# Antibody variants against the CDHR3 cadherin domain

A phenylalanine on a loop stood out in this site on the cadherin domain of human cadherin-related family member 3 (CDHR3). The site also took in an asparagine-rich loop, several strands and a few basic side chains. The binder was an antibody Fv.

Target sequence: TPNSYFLALPVDLKVGTNIQNFKLTCTDLDSSPRSFRYSIGPGNVNNHFTFSPNAGSNVTRLLLTSRFDYAGGFDKIWDYKLLVYVTDDNLMSDRKKAEALVETGTVTLSIKVIPHPTTIITTTPRPRV

Starting Fv: VH: QVQLQESGPGLVKPSETLSLTCTVSGFSIDDYLWHWVRQAPGKGLEWLGVITYDGFINYNTPFTSRLTISVDTSKNQFSLKLSSVTAADTAVYYCARTETTYFDHWGQGTLVTVSS VL: EIVLTQSPDFQSVTPKEKVTITCRASQSNEGGSHWYQQKPDQSPKLLIKHRSELDSGIPSRFSGSGSGTDFTLTINSLEAEDAATYYCQQKKESLYTFGQGTKLEIK

The predicted pose of the binder on its target:
Amino acid sequence: TPNSYFLALPVDLKVGTNIQNFKLTCTDLDSSPRSFRYSIGPGNVNNHFTFSPNAGSNVTRLLLTSRFDYAGGFDKIWDYKLLVYVTDDNLMSDRKKAEALVETGTVTLSIKVIPHPTTIITTTPRPRV
Amino acid sequence: QVQLQESGPGLVKPSETLSLTCTVSGFSIDDYLWHWVRQAPGKGLEWLGVITYDGFINYNTPFTSRLTISVDTSKNQFSLKLSSVTAADTAVYYCARTETTYFDHWGQGTLVTVSS
Amino acid sequence: EIVLTQSPDFQSVTPKEKVTITCRASQSNEGGSHWYQQKPDQSPKLLIKHRSELDSGIPSRFSGSGSGTDFTLTINSLEAEDAATYYCQQKKESLYTFGQGTKLEIK
Repeated sequence: TPNSYFLALPVDLKVGTNIQNFKLTCTDLDSSPRSFRYSIGPGNVNNHFTFSPNAGSNVTRLLLTSRFDYAGGFDKIWDYKLLVYVTDDNLMSDRKKAEALVETGTVTLSIKVIPHPTTIITTTPRPRV
Repeated sequence: QVQLQESGPGLVKPSETLSLTCTVSGFSIDDYLWHWVRQAPGKGLEWLGVITYDGFINYNTPFTSRLTISVDTSKNQFSLKLSSVTAADTAVYYCARTETTYFDHWGQGTLVTVSS
Repeated sequence: EIVLTQSPDFQSVTPKEKVTITCRASQSNEGGSHWYQQKPDQSPKLLIKHRSELDSGIPSRFSGSGSGTDFTLTINSLEAEDAATYYCQQKKESLYTFGQGTKLEIK
């Protein structure tokens, strides 16, 4: 089961949009129904990212809930590395999903923000790291 | 200029449903995140929940069983319904907007009193 | 689940004094802290965003600072019009939290 994932997101991604083609699926040995909780630890600089649902499901999706803004200097990071915590209260994991499988614990999510393709990429200073 | 205006009945009987609408002008509601915040008399601000045009909703935990927030993009409005109200729900209700992490616009607020 | 605790709850101050209000978060947050002013019967007004950035039109006597879990709003040389209640606020993921408020009165 992968403990790390990679995404590329356009810089003009609209807030409140479900991020396409990404699902986080947790597996457990299921003697009772879903008690997973999802939270984001270090790396969510400027709080752009949110899981929805954040509890009560073995599948969750990522959302943008804070707009990217590089023009005014609010955002300076183009590459994010999020530590995602999956918490399972007293329950065993159950497995199997086509898209992604996650055991309990920590998942790393690497996100690259892609500048607008039309005009500014080659003249803008490159972000580091 | 973005303006937000709350509207709805100012008096609601206990056990009934409080219903408010926020009308947004100056920007399309199909951008940004839209919030309800309330303030009981003499008390602090209490965040109730957030909605986007595309159906994302999150409620403050104590309200998850009673609160419904909805959006009507054709009218550029979003709404709040709070069921089974008691006197503790008497407050000024604000609608508000975020783009990033802070509330950059607020409505003027509307007082809703829960009384028999 | 961040709890924001402000200090003090209330302060009576003399004009031209320096006033410091603190906001302590129960856990660290990478989204910064924001400050609002609310006068009686008015909506909250944004003062400071992202720890220390003044919103447009806010007088320079207001300043913000802080990091980690501890944030501060400072009013240098208080004016009578600054009598109000002040709130800090943070966002973590899709949750939004206000501090309990600090009321300033002018002697």

All structures and binding outcomes were computed predictions, with nothing measured at the bench. Numbering ran sequentially along each chain. Antibody residues are marked heavy or light, and unmarked residues belong to the target. Each trial was built on and compared with the best design so far, called the reference, initially the starting Fv.

## Trial 1

Mutant light Glu30Ser + Lys91His + Glu93Leu; predicted binding diminished sharply. Light Glu30 had hydrogen-bonded to the backbone of Gly43, Asn44 and Asn46, light Lys91 to Asn47 and Thr65, and light Glu93 to the Ile40 backbone. The variant could not be placed reliably on the target. Losing so much polar anchoring was a plausible cause, though no single mutation could be blamed.

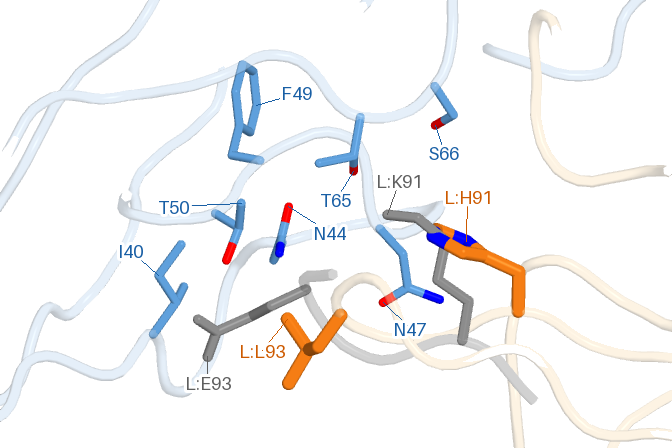
Light Glu93Leu and Lys91His near Ile40, Asn47 and Thr65, with old side chains gray, new ones orange and target residues blue. Throughout, dashed lines are the polar contacts of just the one model drawn; only those that persist from model to model count as bonds in the text.

## Trial 2

Heavy Thr100Ser with light Gly32Pro + Glu53Thr was predicted to bind more tightly and became the reference. In CDR-H3, heavy 100 left Phe74 and only grazed Thr65, Ser66 and Arg67. Light Thr53 in CDR-L2 settled against Phe74, where the glutamate had made no lasting contact, and light Pro32 brushed Asn46. Threonine's methyl group may suit an aromatic face better than a carboxylate does, but its effect was not isolated.

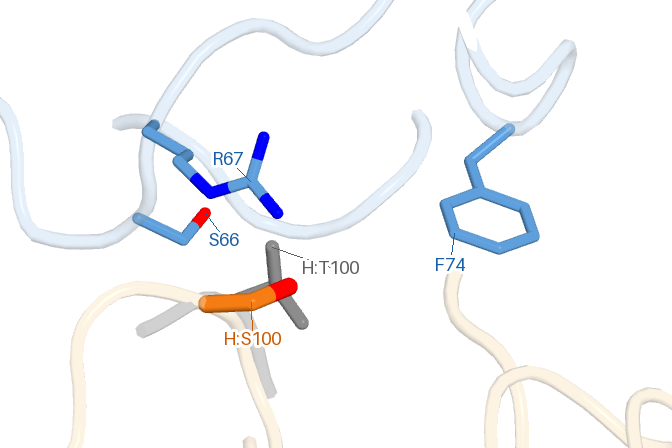
Heavy Thr100Ser with Ser66, Arg67 and Phe74.

## Trial 3

Combining heavy Thr52Tyr + Ser100Asn with light Lys91His hurt predicted binding badly. Heavy Tyr52 and heavy Asn100 gained hydrogen bonds to the backbone of Val15 and Arg67, respectively. However, light His91 lost Thr65 and part of the bonding to Asn47, and neighbouring light Glu93 loosened its hold. A short, rigid histidine probably could not match lysine's reach.

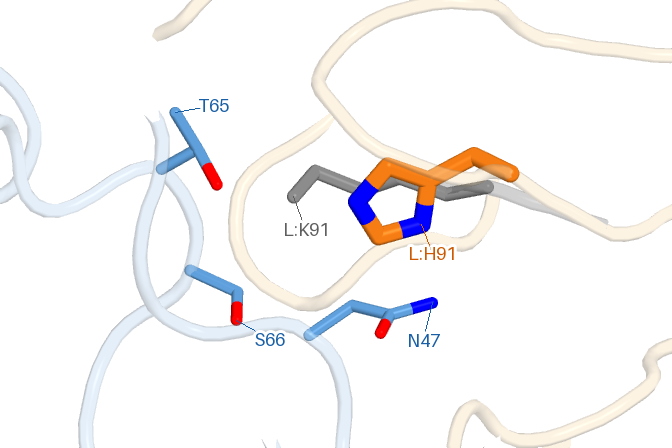
Light Lys91His with Asn47, Thr65 and Ser66.

## Trial 4

Heavy Phe56Ile with light Asn29Arg + Glu30Tyr was expected to make the Fv a far weaker binder. In CDR-L1, light Tyr30 kept none of the glutamate's contacts along the loop from Pro42 to Asn46, and light Arg29 traded a hydrogen bond to Asn47 for contact with Gly41. Heavy Ile56 kept Leu63 but exchanged Ser52 for Asn18. The antibody shifted on the target, perhaps because its light-chain anchor had gone.

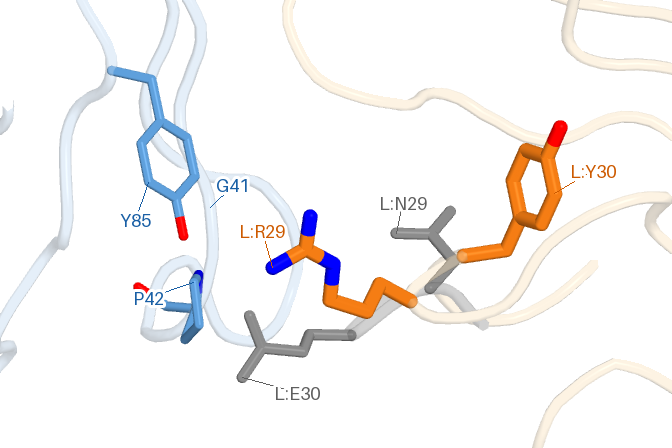
Light Glu30Tyr and Asn29Arg near Gly41, Pro42 and Tyr85, with the old binder overlaid on the new pose.

## Trial 5

For heavy Leu33Tyr + light Gly31Val, computed binding strength shrank greatly. Heavy Leu33 had rested against Val15 and Thr65, while light Gly31 had skimmed Asn46 and Asn47. Both replacements added bulk and may have crowded the interface, but there was no dependable complex to inspect.

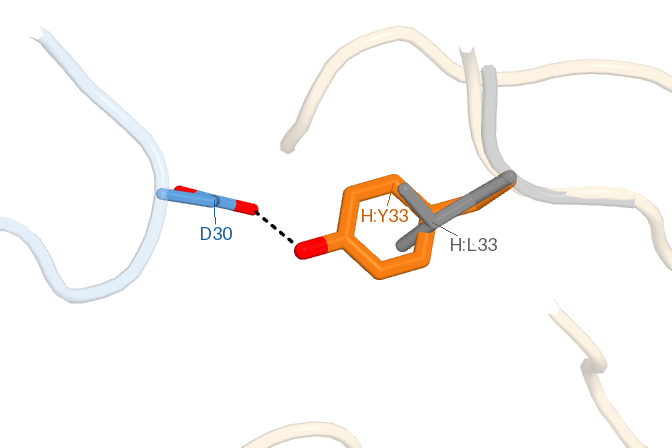
Heavy Leu33Tyr and target Asp30, with the old binder overlaid on the new pose.

## Trial 6

Mutant light Glu30Phe + Glu93His; modelled binding diminished. Light His93 kept the bonds to Ile40 and Asn47 and added one to Asn44. Light Phe30, whose ring cannot replace a carboxylate as a partner for backbone amides, merely grazed Asn47. Losing that grip on the loop seemed the likelier cost.

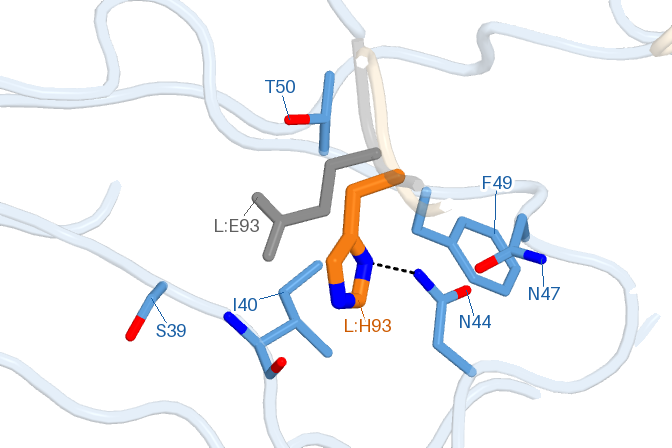
Light Glu93His with Ile40, Asn44 and Asn47.

## Trial 7

Heavy Glu99Asp with light Pro32Ser + Glu93Asp was predicted to be on par with the reference, which stayed. Though shorter, heavy Asp99 preserved the salt bridge, packing and backbone bond to Arg67. Light Ser32 made no lasting contact, and light Asp93 only brushed Ile40 and Asn47. New CDR-H2 hydrogen bonds to Gly16, Thr17 and Asn18 may have compensated.

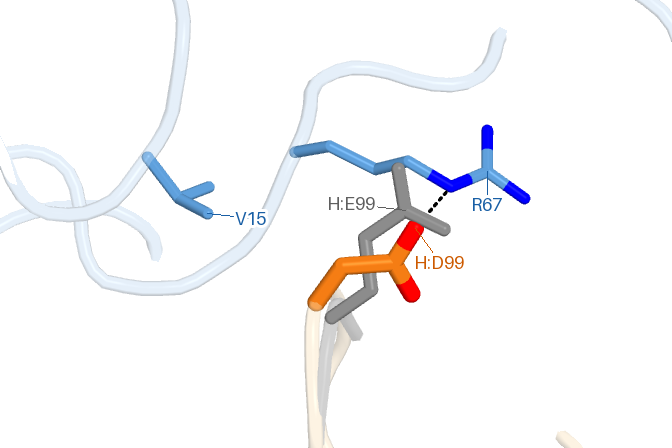
Heavy Glu99Asp with Val15 and Arg67.

## Trial 8

The light Pro32Gln + His50Val + Thr53Ile change hurt predicted binding slightly. Light Gln32 bonded to Asn46 and, like light Val50, lay against Phe74, but light Ile53 left that ring. Elsewhere, light Asn29 lost its bond to Asn47 and light Glu93 its bond to Ile40, which may have outweighed the gains.

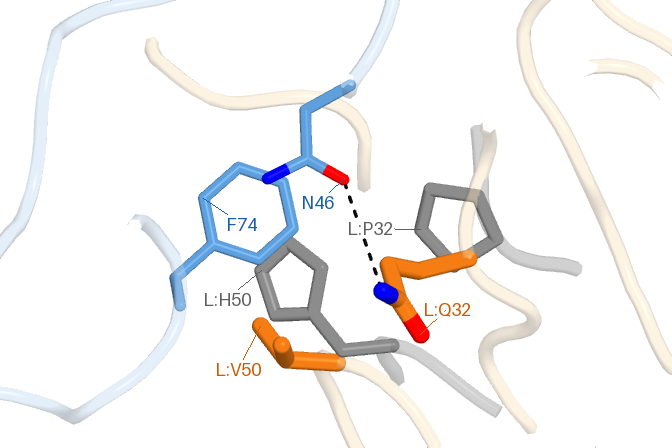
Light Pro32Gln and His50Val with Asn46 and Phe74.

## Trial 9

Heavy Tyr32Glu + Glu99Tyr with light Lys92Glu was expected to weaken the binder relative to the reference. Heavy Tyr99 still leaned on Arg67 but lost the salt bridge and backbone bond. Heavy Glu32 formed its own salt bridge to Arg67, while light 92 remained marginal. An acid supplied from CDR-H1 was apparently no full substitute for the CDR-H3 arrangement.

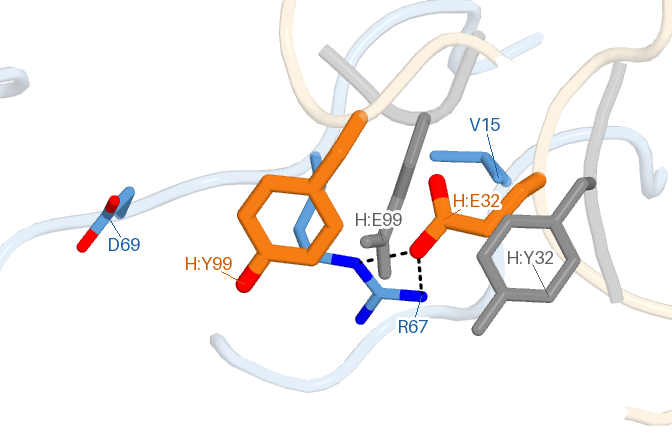
Heavy Glu99Tyr and Tyr32Glu with Val15, Arg67 and Asp69.

## Trial 10

For heavy Asp30Ser + Phe56Asp with light Glu93Asp, predicted binding strength grew, and the variant became the reference. Heavy Ser30 kept its backbone bond to Lys14, and heavy Asp56 bonded to Asn18 while staying against Leu63. Light Asp93, unlike in trial 7, engaged Ser39, Ile40, Asn47 and Thr50.

New hydrogen bonds also joined heavy Ile57 to Ser52, heavy Asn58 to Phe51 and heavy Ser100 to Ser66. Closer seating of CDR-H2 along the target strand may have explained the gain, which belonged to the set as a whole.

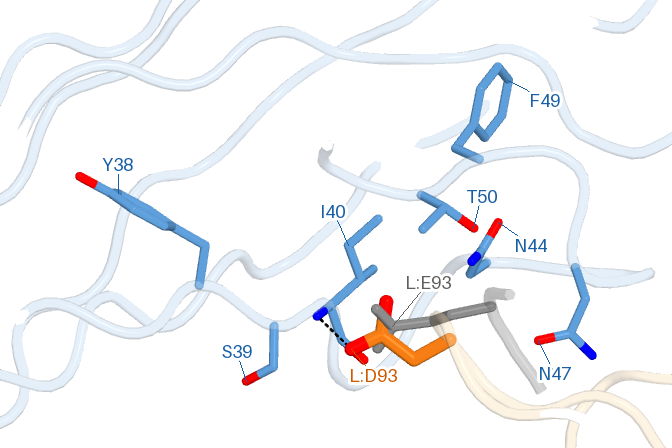
Light Glu93Asp with Ser39, Ile40, Asn47 and Thr50.

## Trial 11

Mutant heavy Asp54Glu + Asp56Phe; computed binding was slightly enhanced, and both mutations were carried forward. The restored ring of heavy Phe56 gave up the Asn18 hydrogen bond but spread across Asn18, Ser52, Arg61 and Leu63. Heavy Glu54 just reached Gly16, Asn18 and Gln20. Broader packing over the strands was a plausible source of the small gain.

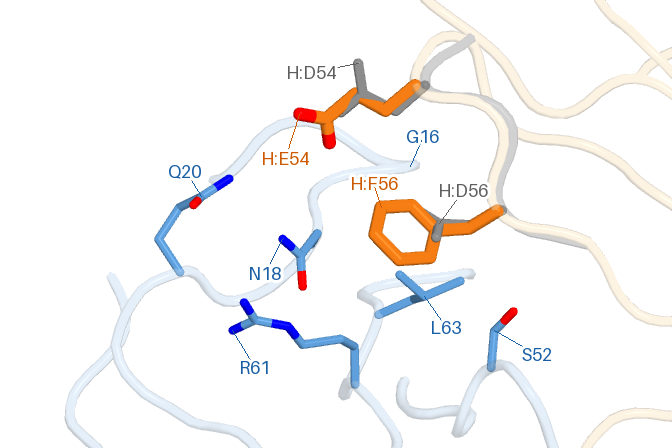
Heavy Asp56Phe and Asp54Glu with Asn18, Gln20, Ser52, Arg61 and Leu63.

## Trial 12

Light Gly31Asn + Pro32Trp was modelled as about equal to the reference and was not kept. Light Asn31 bonded to Asn47, and light Trp32 bonded to Asn46 while retaining contact with Phe74. Meanwhile light Asn29 lost Asn47, and some heavy-chain packing on Lys14 and Val15 disappeared, suggesting an even trade.

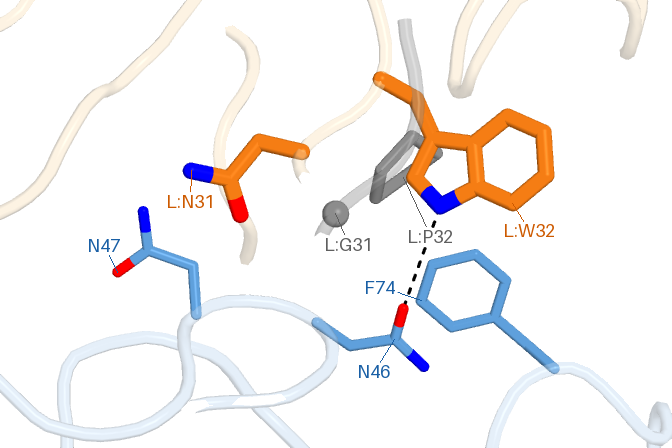
Light Pro32Trp and Gly31Asn with Asn46, Asn47 and Phe74.

## Trial 13

The heavy Ser100Arg + light His50Phe change was neutral for predicted binding, so the reference stood. Heavy Arg100 exchanged the Ser66 hydrogen bond for a salt bridge to Asp69, but also brought its positive charge close to Arg67. Attraction and repulsion may have cancelled. Light Phe50 met Phe74 as the histidine had.

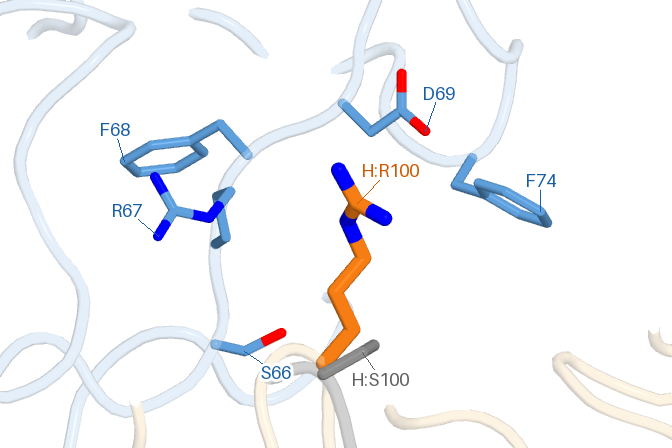
Heavy Ser100Arg with Ser66, Arg67 and Asp69.

## Trial 14

Heavy Asn58Phe with light His50Ile + Asp93Trp was expected to leave the Fv much less able to bind. Heavy Phe58 covered Thr50, Ser52 and Leu63 but lost the bond to the Phe51 backbone, and the adjacent bond from heavy Ile57 to Ser52 also went. Light Trp93 kept Ile40 and Asn47 but lost Ser39, while light Ile50 stayed on Phe74. Added hydrophobic contact seemed a poor replacement for hydrogen bonds along the strand.

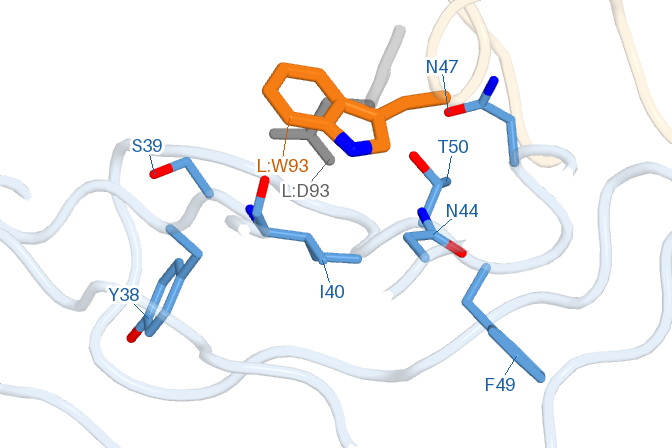
Light Asp93Trp with Ser39, Ile40 and Asn47.

## Trial 15

For heavy Ser30Asp + Ser100Phe with light His50Phe, predicted binding strength persisted, and the reference was unchanged. Heavy Asp30 formed a salt bridge with Lys14 in place of the backbone bond. Heavy Phe100 swapped the Ser66 bond for packing against Arg67 and Asp69, and light Phe50 again met Phe74. These positions appeared to accept several chemistries.

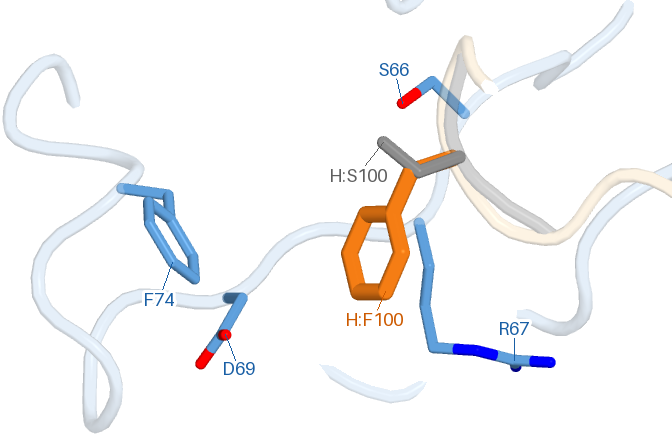
Heavy Ser100Phe with Ser66, Arg67, Asp69 and Phe74.

## Trial 16

Mutant heavy Asn58Tyr + Glu99Ser with light Ser94Leu; predicted binding diminished. Heavy Ser99 kept the backbone bond to Arg67 but lost the salt bridge and packing. Heavy Tyr58 left Phe51 for Asn54, while light Leu94 left Asn54 for Thr50 and Thr65. Heavy Ile57 again lost Ser52. The missing charge, the disturbed strand contacts or both could have been responsible.

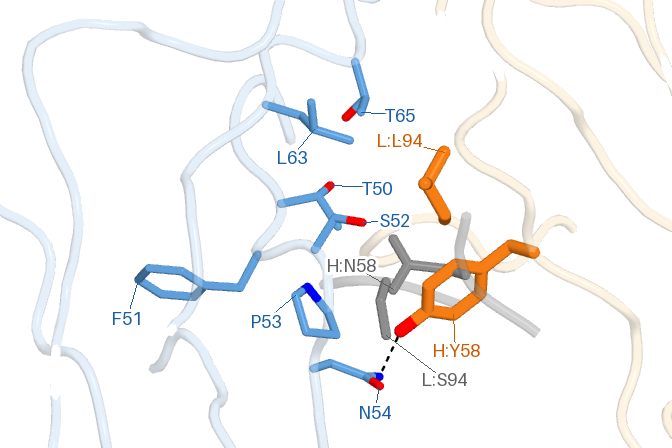
Heavy Asn58Tyr and light Ser94Leu with Thr50, Phe51, Asn54 and Thr65.

## The resulting design

The best design overall came from trial 11 and was predicted to bind far better than the start, with a confidently modelled interface. It carried heavy Asp30Ser + Asp54Glu + Thr100Ser and light Gly32Pro + Glu53Thr + Glu93Asp.

Final Fv: VH: QVQLQESGPGLVKPSETLSLTCTVSGFSISDYLWHWVRQAPGKGLEWLGVITYEGFINYNTPFTSRLTISVDTSKNQFSLKLSSVTAADTAVYYCARTESTYFDHWGQGTLVTVSS VL: EIVLTQSPDFQSVTPKEKVTITCRASQSNEGPSHWYQQKPDQSPKLLIKHRSTLDSGIPSRFSGSGSGTDFTLTINSLEAEDAATYYCQQKKDSLYTFGQGTKLEIK

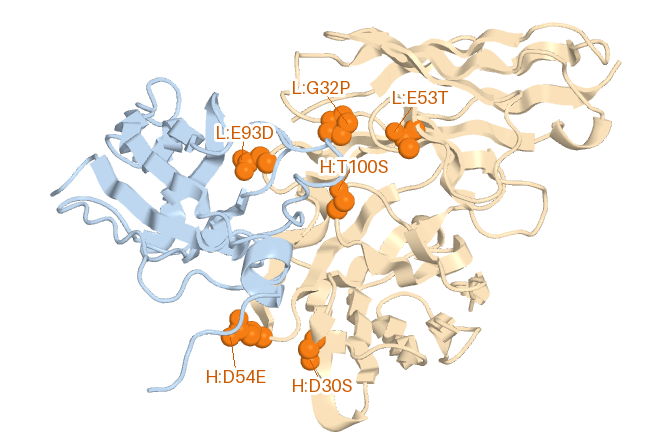
The whole final complex, with the target pale blue, the binder pale orange and side chains that differ from the start as orange spheres.

## What this target wants

Because mutations always came in groups, preferences at single positions remained inferences. On the light chain, the predictions favored polar side chains that bond to the asparagine-rich loop and its neighbours: light Glu30 for the Gly43 and Asn44 backbone, light Lys91 for Asn47 and Thr65, and an acid at light 93 for the Ile40 backbone. Phe74 was suited by light Pro32 together with histidine or phenylalanine at light 50.

On the heavy chain, they favored an acid at heavy 99 to pair with Arg67, heavy Asn58 to bond to the Phe51 backbone, and heavy Leu33 against Val15 and Thr65. Phenylalanine at heavy 56, over Leu63, was narrowly preferred to aspartate when paired with heavy Glu54. Heavy 30 accepted serine or aspartate, and heavy 100 accepted serine, arginine or phenylalanine.

The predictions argued against trading polar anchors for rings or hydrophobic bulk. Every variant that replaced light Glu30, light Lys91 or heavy Asn58, or removed the acid at heavy 99 or light 93, was predicted to bind less well, even when it gained other contacts.